A tryptophan in a loop near the C-terminus is the most distinctive residue of this site on aldoketomutase, offering a broad aromatic surface flanked by acidic side chains.

Target sequence: MRTLHFGLRVADLERSLGFYTAIGYEVVGTVPETEFGSLTMLKLPGDGFVAIELVHDPTNGELDLGTGLNHFVIKVESMDATITELAAKGITAEAPGSPNGSDDFLTSWITDPDGNRIELVQWPAGHPDGITAADWPD

Starting minibinder sequence: SMPLTKEQEGQLYMMFRMMYNAIKRANGGKVDKEAFARLYREVEEAIENNPEALKEFRQEFREFMAQFR

Folding the sequences together gives this model.
Amino acid sequence: MRTLHFGLRVADLERSLGFYTAIGYEVVGTVPETEFGSLTMLKLPGDGFVAIELVHDPTNGELDLGTGLNHFVIKVESMDATITELAAKGITAEAPGSPNGSDDFLTSWITDPDGNRIELVQWPAGHPDGITAADWPD
Amino acid sequence: SMPLTKEQEGQLYMMFRMMYNAIKRANGGKVDKEAFARLYREVEEAIENNPEALKEFRQEFREFMAQFR
């Protein structure tokens, strides 16, 4: 088995598309009408396949975010370049933190238009782009 | 002393990122960056001198994180 993508309900499709394309997502395809509403398939250039499906129900303008999705994480190649580009597009990231005091292991946070929290992580060169089983031996 | 392996570094990165974010969330977005840098260097040095220090630190990490439930 293999994780592919997950769906995010959005209150305003145009607003969310503006946000996700501004952070680098590409629209792979759309399905205009389903039992859930419209579907918009997104991937980052580095993703091998669609990662996020935006789900918009045009008959429901209010979104109950709930507490189920706490956050998700995007790996960035350069925190400084990413934050600068996002700011130029009107997206404010938190000032980057350094969990170990280095300049190359950095974390920051952004929030999508519906309030979903997104962590941005820069990993040191030569580190896997995420947490592996080796990072958790017991 | 021996330099950390990639696996040992990865474990420290995971734990320090989790602690950093938990403390930041609990303190209204405020973290003592210098204290974190100092703690990382101290733990790194301890592991370089004795690899068993990583197992001890993982135990402390689990106890520390439990307080943020």

All structures and affinities described here were predicted, and none was measured. The 69-residue binder met the target mainly through helix 1. Its Met14 and Met18 lay against that tryptophan, target Trp136, its Phe16 and Tyr20 covered target Pro99, and its Arg17 and Asn21 engaged target Glu119. A script made each set of changes on the best design so far, called the reference. Throughout, residues numbered above 69 belong to the target and the rest to the binder.

## Gly10Asn

Gly10Asn, in helix 1, increased predicted affinity. Glycine had only brushed target His127 and Asp135, whereas asparagine rested against His127, although binder Arg17 lost its contact with Phe105. The added surface may have helped, as may replacing a flexible glycine within a helix. This design became the reference.

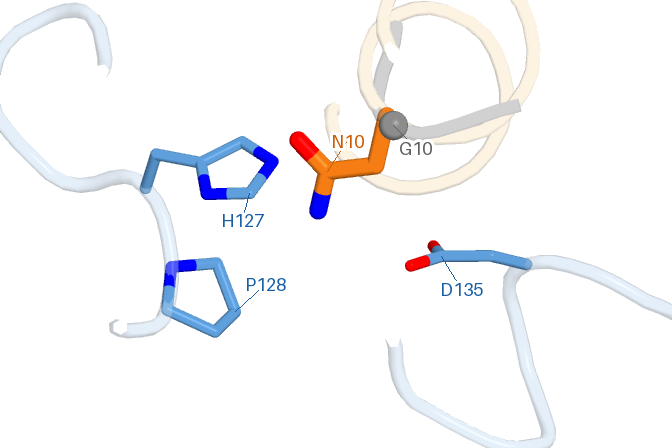
Gly10Asn is shown with the old residue in gray, the new side chain in orange, and target His127, Pro128 and Asp135 in blue. Throughout, dashed lines are the polar contacts of just the one model drawn; the text counts only contacts that most of the models share.

## Phe36Arg

With Phe36Arg, in helix 2, predicted affinity decreased sharply. Phenylalanine had merely grazed target Pro99, yet the variant could not be placed reliably on the target. So slight a contact does not explain the loss, which may instead reflect how the new charge suited its surroundings in the binder.

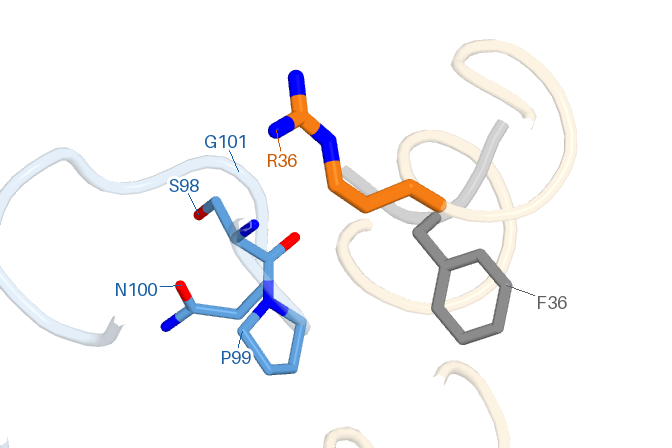
Phe36Arg is overlaid on the reference pose beside target Ser98, Pro99, Asn100 and Gly101.

## Phe16Val/Tyr20Asn

Phe16Val/Tyr20Asn caused a large decrease in predicted affinity. Both helix 1 rings had lain against target Pro99, with Tyr20 also covering Gly97, Ser98 and Thr107, and no dependable binding mode remained. Aromatic faces pack well against proline, and the smaller replacements probably could not cover this loop, though their effects were not separated.

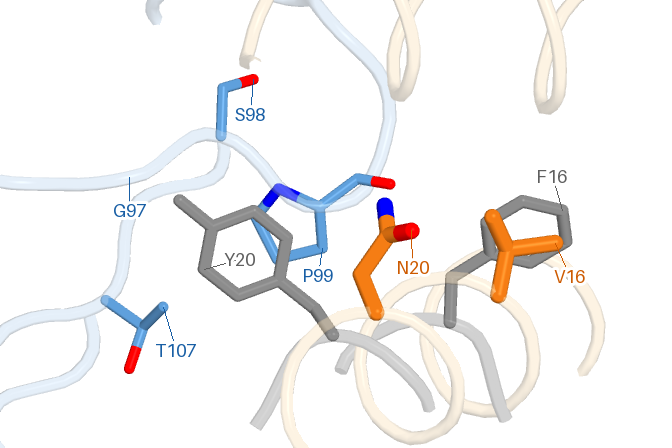
Phe16Val/Tyr20Asn is superimposed on the reference pose with target Gly97, Ser98, Pro99 and Thr107.

## Tyr13Leu/Met18Phe/Phe36Arg

The combination Tyr13Leu/Met18Phe/Phe36Arg greatly decreased predicted affinity. In helix 1, Tyr13 had contacted target Phe105, Pro124 and His127, and Met18 had contacted Trp136, but the variant's placement was too uncertain to assign new contacts. Since Phe36Arg alone had produced a large loss on this reference, the result said little about the other two changes.

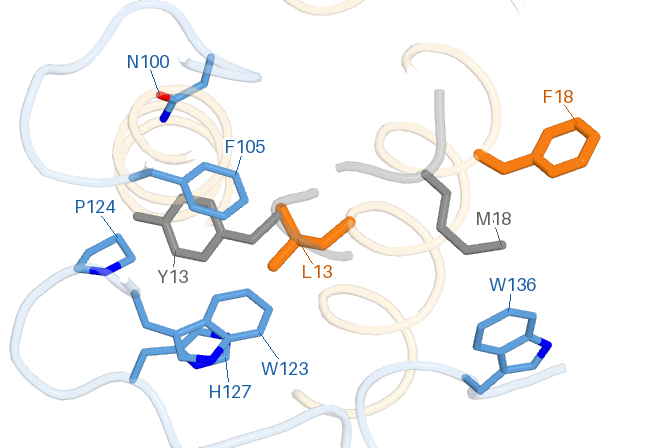
Tyr13Leu/Met18Phe is overlaid on the reference pose among target Asn100, Phe105, Trp123, Pro124, His127 and Trp136.

## Tyr13Asp/Tyr20Arg

After Tyr13Asp/Tyr20Arg, predicted affinity fell steeply, and no convincing complex emerged. The tyrosines had covered separate target patches, around Phe105 and Pro99. Charged groups are costly to remove from water, and these largely uncharged surfaces presumably offered little compensation. Either change could have been responsible.

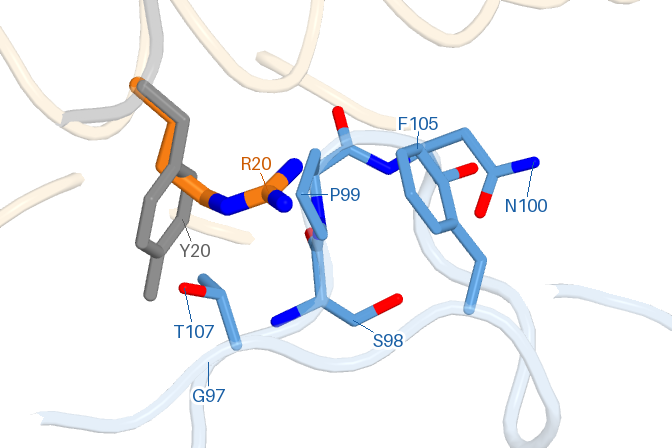
Tyr20Arg is laid onto the reference pose near target Gly97, Ser98, Pro99, Asn100, Phe105 and Thr107.

## Asn10Tyr/Tyr13Glu

Asn10Tyr/Tyr13Glu decreased predicted affinity markedly. Both original residues had leaned on target His127, and the variant had no well-defined position. Tyrosine may have crowded that loop, while glutamate brought a charge to the nonpolar surface of Phe105 and Pro124. The reference still carried only Gly10Asn.

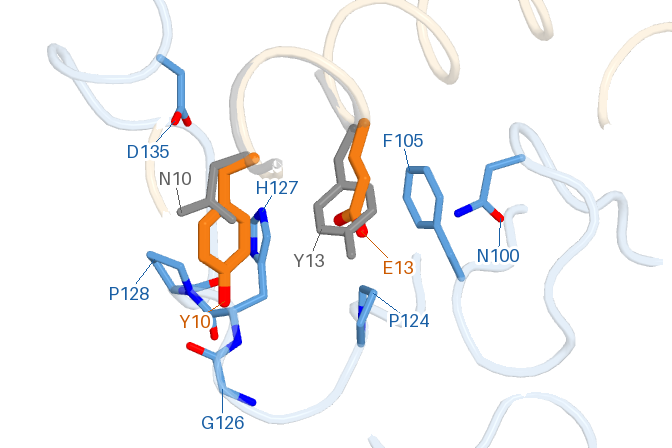
Asn10Tyr/Tyr13Glu is overlaid on the reference pose with target Asn100, Phe105, Pro124, Gly126, His127, Pro128 and Asp135.

## Lys33Glu/Glu44Lys

With Lys33Glu/Glu44Lys, a pair of charge reversals in helix 2, predicted affinity increased. Neither original residue had touched the target consistently. Glu33 now formed a hydrogen bond to the backbone of target Ser98, while Lys44 remained without a steady partner. In helix 1, Gln11 recovered a hydrogen bond to the Ala134 backbone and Arg17 regained Phe105. A carboxylate suits an exposed backbone amide, but altered charge interactions within the binder could also explain the gain. Both changes were carried forward.

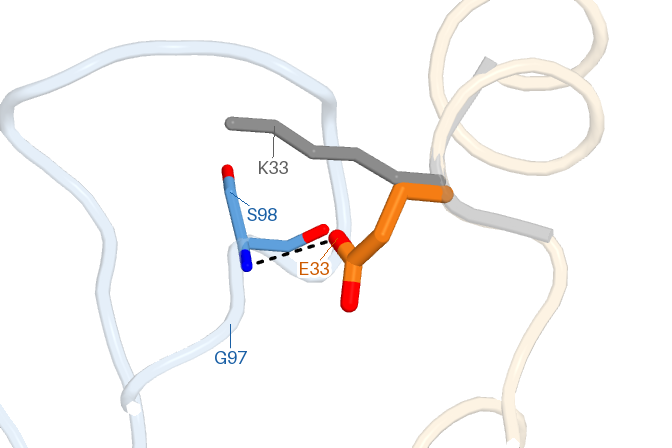
Lys33Glu is shown beside target Gly97 and Ser98.

## Tyr13Gln/Asn21Glu/Gln59Glu

Tyr13Gln/Asn21Glu/Gln59Glu led to a steep decrease in predicted affinity, leaving the binding mode unresolved. Asn21, in helix 1, had hydrogen-bonded to target Trp109 and Glu119, so a glutamate there would probably face a like charge. Glutamine at position 13 also removed the ring that met Phe105, whereas Gln59, in helix 3, had no lasting contact to lose. The individual contributions remained unknown.

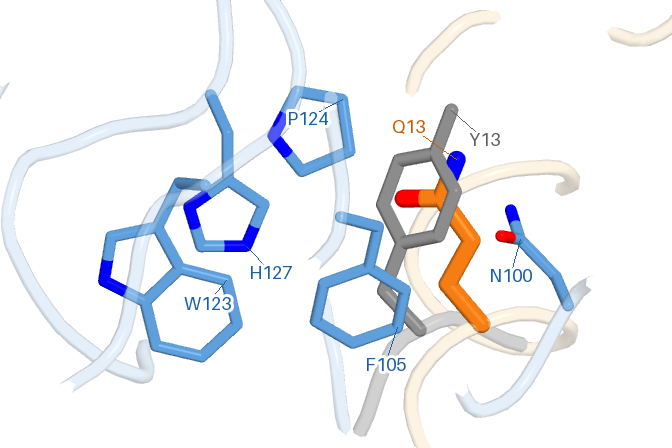
Tyr13Gln is shown among target Asn100, Phe105, Trp123, Pro124 and His127.

## Asn21Gln

Asn21Gln decreased predicted affinity. Glutamine kept the packing against target Trp109 and the hydrogen bonds to Trp109 and Glu119, and it also bonded to Thr107. Elsewhere, binder Asn10 settled against His127, but Gln11 lost its bond to the Ala134 backbone. The longer side chain may have shifted helix 1, so that a local gain came at a cost farther along. Asparagine was retained.

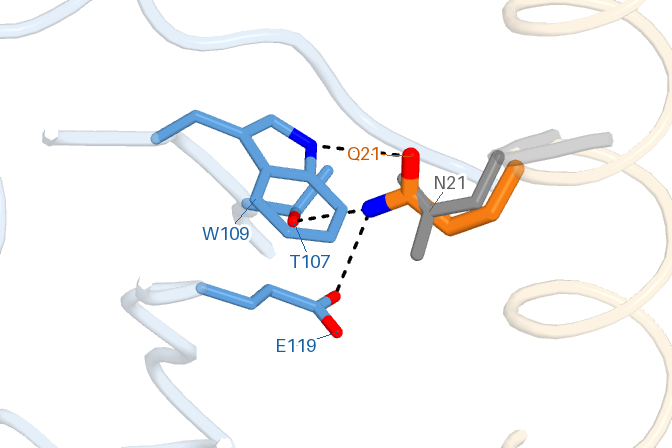
Asn21Gln is shown with target Thr107, Trp109 and Glu119.

## Tyr13Leu/Met18Phe/Phe36Arg

Applied to the current reference, Tyr13Leu/Met18Phe/Phe36Arg increased predicted affinity. Leu13 kept target Phe105 and Pro124 but gave up His127, and Phe18 reached Ile131 as well as Trp136, plausibly filling that hydrophobic patch better. Arg36 only skimmed Pro99, against which Phe36 had by now been packed. Binder Arg17 lost a contact with Trp123, and Glu33 lost its bond to Ser98.

The same changes had been strongly unfavorable before Lys33Glu/Glu44Lys, so their effect depended on that background. Position 33 lies about one helical turn from position 36, and Arg36 may have been repelled by lysine there but accommodated by glutamate. All three changes entered the reference, with none individually shown to be beneficial.

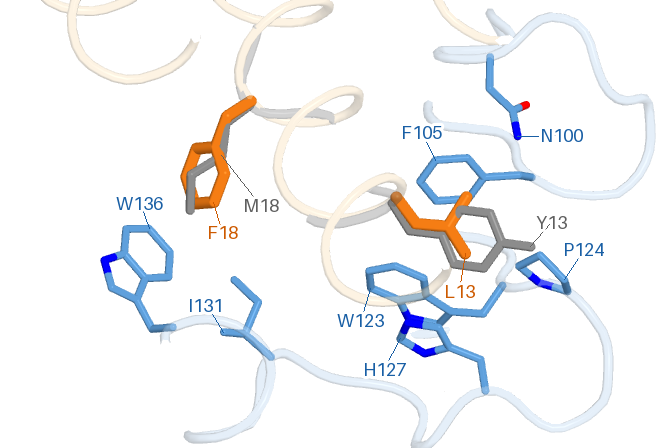
Tyr13Leu/Met18Phe is shown among target Asn100, Phe105, Trp123, Pro124, His127, Ile131 and Trp136.

## Asn10Lys

Asn10Lys sharply decreased predicted affinity. In the reference, asparagine lightly touched target His127, Pro128 and Asp135, and with lysine no reliable complex was obtained. These contacts do not readily explain the loss, particularly with an acidic residue nearby, although a long side chain may have fitted poorly against the loop.

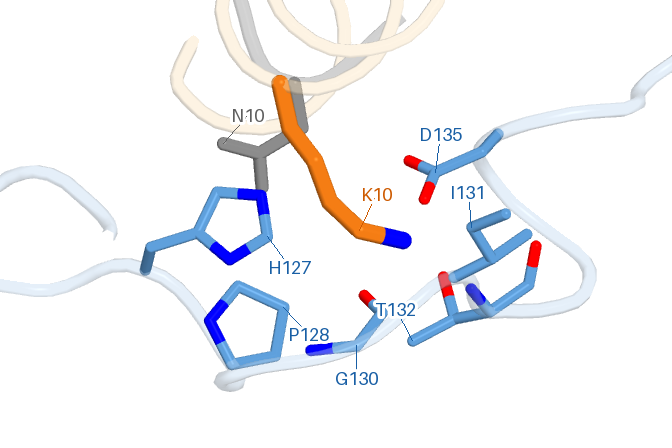
Asn10Lys is overlaid on the reference pose beside target His127, Pro128, Gly130, Ile131, Thr132 and Asp135.

## Asn21Lys/Ala37Tyr/Arg58Met

For Asn21Lys/Ala37Tyr/Arg58Met, the decrease in predicted affinity was large and the binder's placement uncertain. Lysine could not accept a hydrogen bond as asparagine could beside target Trp109. Tyrosine added bulk in helix 2, where alanine had just reached Asn100 and Gly101. In helix 3, Arg58 had rested on Pro137 and formed a salt bridge with Asp138, which neutral methionine could not reproduce. Any of these might have contributed.

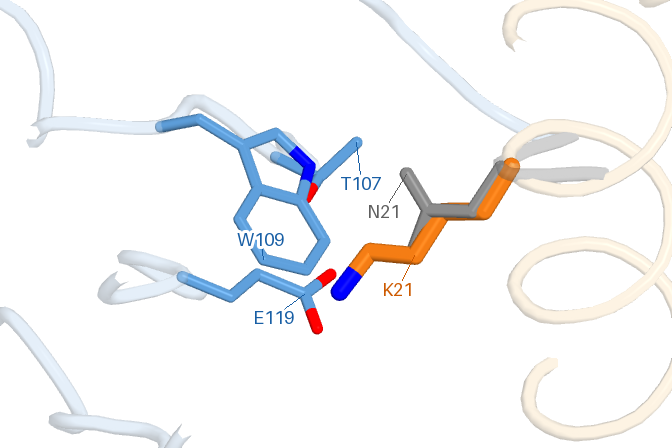
Asn21Lys is superimposed on the reference pose with target Thr107, Trp109 and Glu119.

## Asn10Asp/Arg58Tyr

Asn10Asp/Arg58Tyr lowered predicted affinity substantially and gave no trustworthy pose. Aspartate introduced a negative charge near target Asp135, while tyrosine removed a positive partner of Asp138. Together they probably made the binder a poorer match for the acidic C-terminal segment.

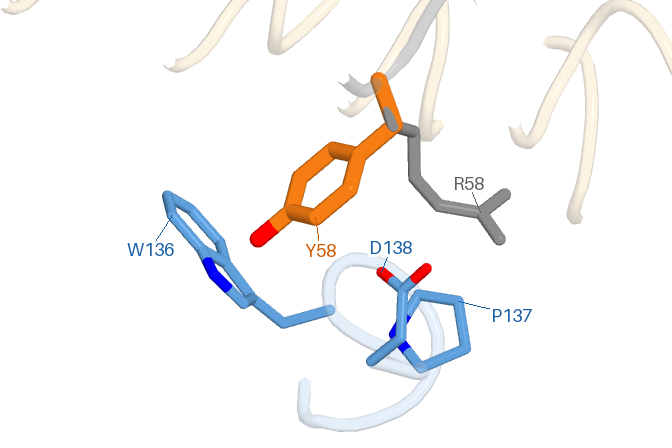
Arg58Tyr is laid onto the reference pose near target Trp136, Pro137 and Asp138.

## Arg17Glu/Arg58Gln/Arg62Met

With Arg17Glu/Arg58Gln/Arg62Met, predicted affinity dropped far below that of the reference, and the new contacts could not be established. Arg17 had lain against target Phe105 and Val121 while pairing with Glu119, and Arg58 and Arg62, in helix 3, had paired with Asp138. Losing these salt bridges and placing an acid opposite Glu119 was a likely cause, although no arginine was tested alone.

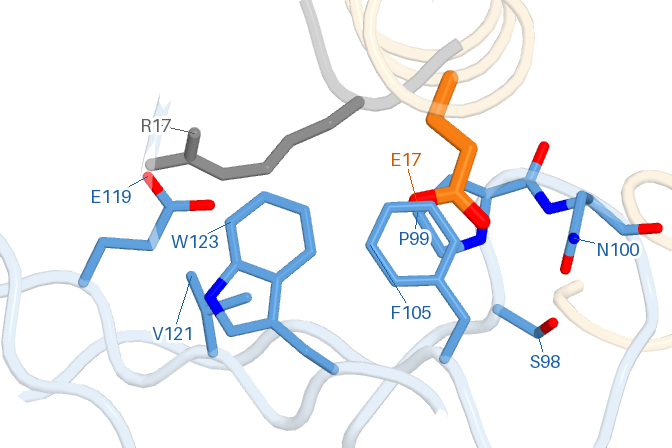
Arg17Glu is overlaid on the reference pose among target Ser98, Pro99, Asn100, Phe105, Glu119, Val121 and Trp123.

## Glu33Leu

Glu33Leu brought a decrease in predicted affinity. Glutamate had made glancing contact with target Pro96, Gly97 and Ser98, and leucine brushed only Ser98. The hydrogen bond at this position was already absent, so its loss was not the cause. Glutamate may instead have suited this polar edge or balanced the binder's nearby Arg36, and it was kept.

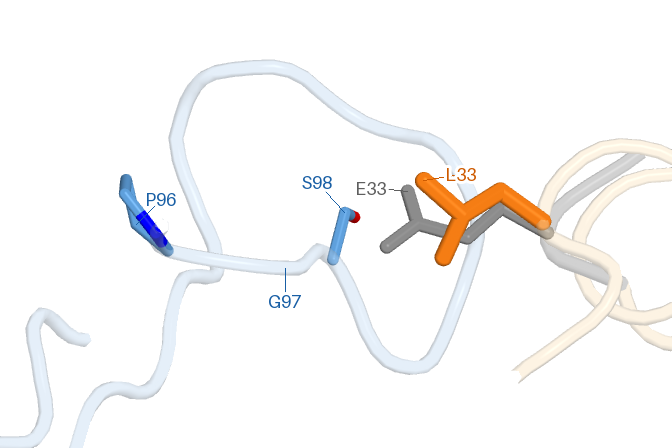
Glu33Leu is shown beside target Pro96, Gly97 and Ser98.

## Met14Phe

Following Met14Phe, in helix 1, predicted affinity decreased. Both side chains lay against target Ile131, Asp135 and Trp136, so the contacts did not account for the difference. Flexible methionine may have followed this surface more closely than a rigid ring could.

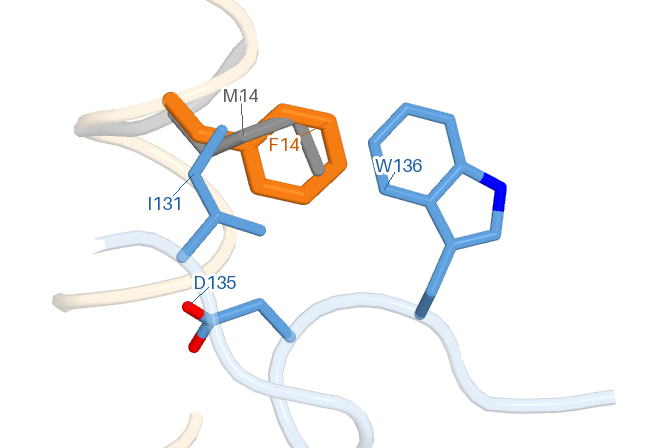
Met14Phe is shown with target Ile131, Asp135 and Trp136.

## Met14Asn/Arg17Trp/Tyr40His

Met14Asn/Arg17Trp/Tyr40His greatly decreased predicted affinity, with no credible bound arrangement. Asparagine put a short polar group where methionine had covered target Ile131 and Trp136. Tryptophan could not replace the salt bridge to Glu119, and histidine shrank the helix 2 ring that had met Asn100. The loss could not be assigned to one change, and the reference stood.

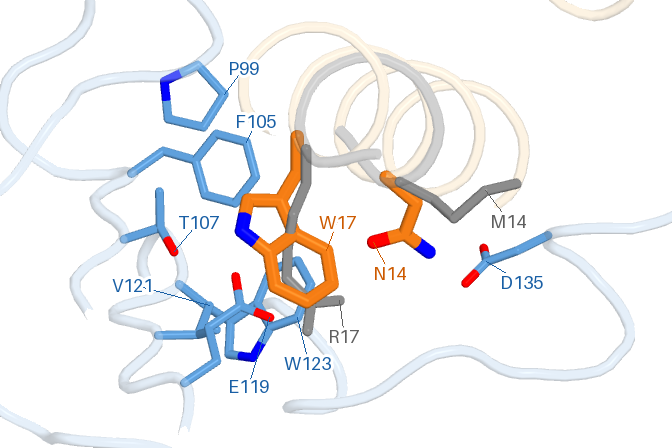
Met14Asn/Arg17Trp is overlaid on the reference pose with target Pro99, Phe105, Thr107, Glu119, Val121, Trp123 and Asp135.

## What the predictions favored

The best design carried Gly10Asn/Tyr13Leu/Met18Phe/Lys33Glu/Phe36Arg/Glu44Lys. Its predicted affinity was far above that of the starting design, and its interface was modelled with confidence.

Final sequence: SMPLTKEQENQLLMMFRFMYNAIKRANGGKVDEEARARLYREVKEAIENNPEALKEFRQEFREFMAQFR

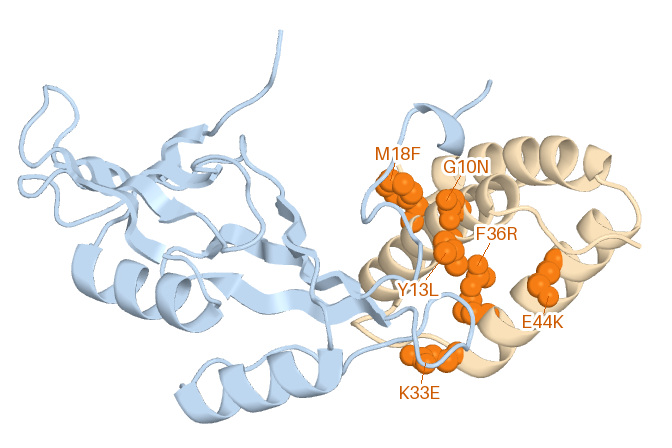
The final complex is shown with the target in pale blue, the binder in pale orange and the side chains that differ from the start as orange spheres.

The predictions favored an interface carried by binder helix 1, with hydrophobic or aromatic side chains on the target's nonpolar patches. Leu13 met Phe105 and Pro124, Met14 and Phe18 met Ile131 and Trp136, and Phe16 and Tyr20 covered Pro99. Basic binder residues matched the target's acids, with Arg17 at Glu119, Lys24 at Glu94, and Arg58 and Arg62 at Asp138, while Gln11 bonded to the Ala134 backbone. Most of these assignments rested on modelled contacts and combined changes.

Single changes gave firmer preferences in the binder: asparagine over glycine or lysine at position 10, methionine over phenylalanine at 14, asparagine over glutamine at 21, and glutamate over leucine at 33. Arg36 appeared in a favored design only alongside Glu33 and Lys44. The predictions disfavored designs that put charged or small polar groups at positions 13 and 20, lengthened the side chain at 21, or removed the arginines facing the target's acidic residues.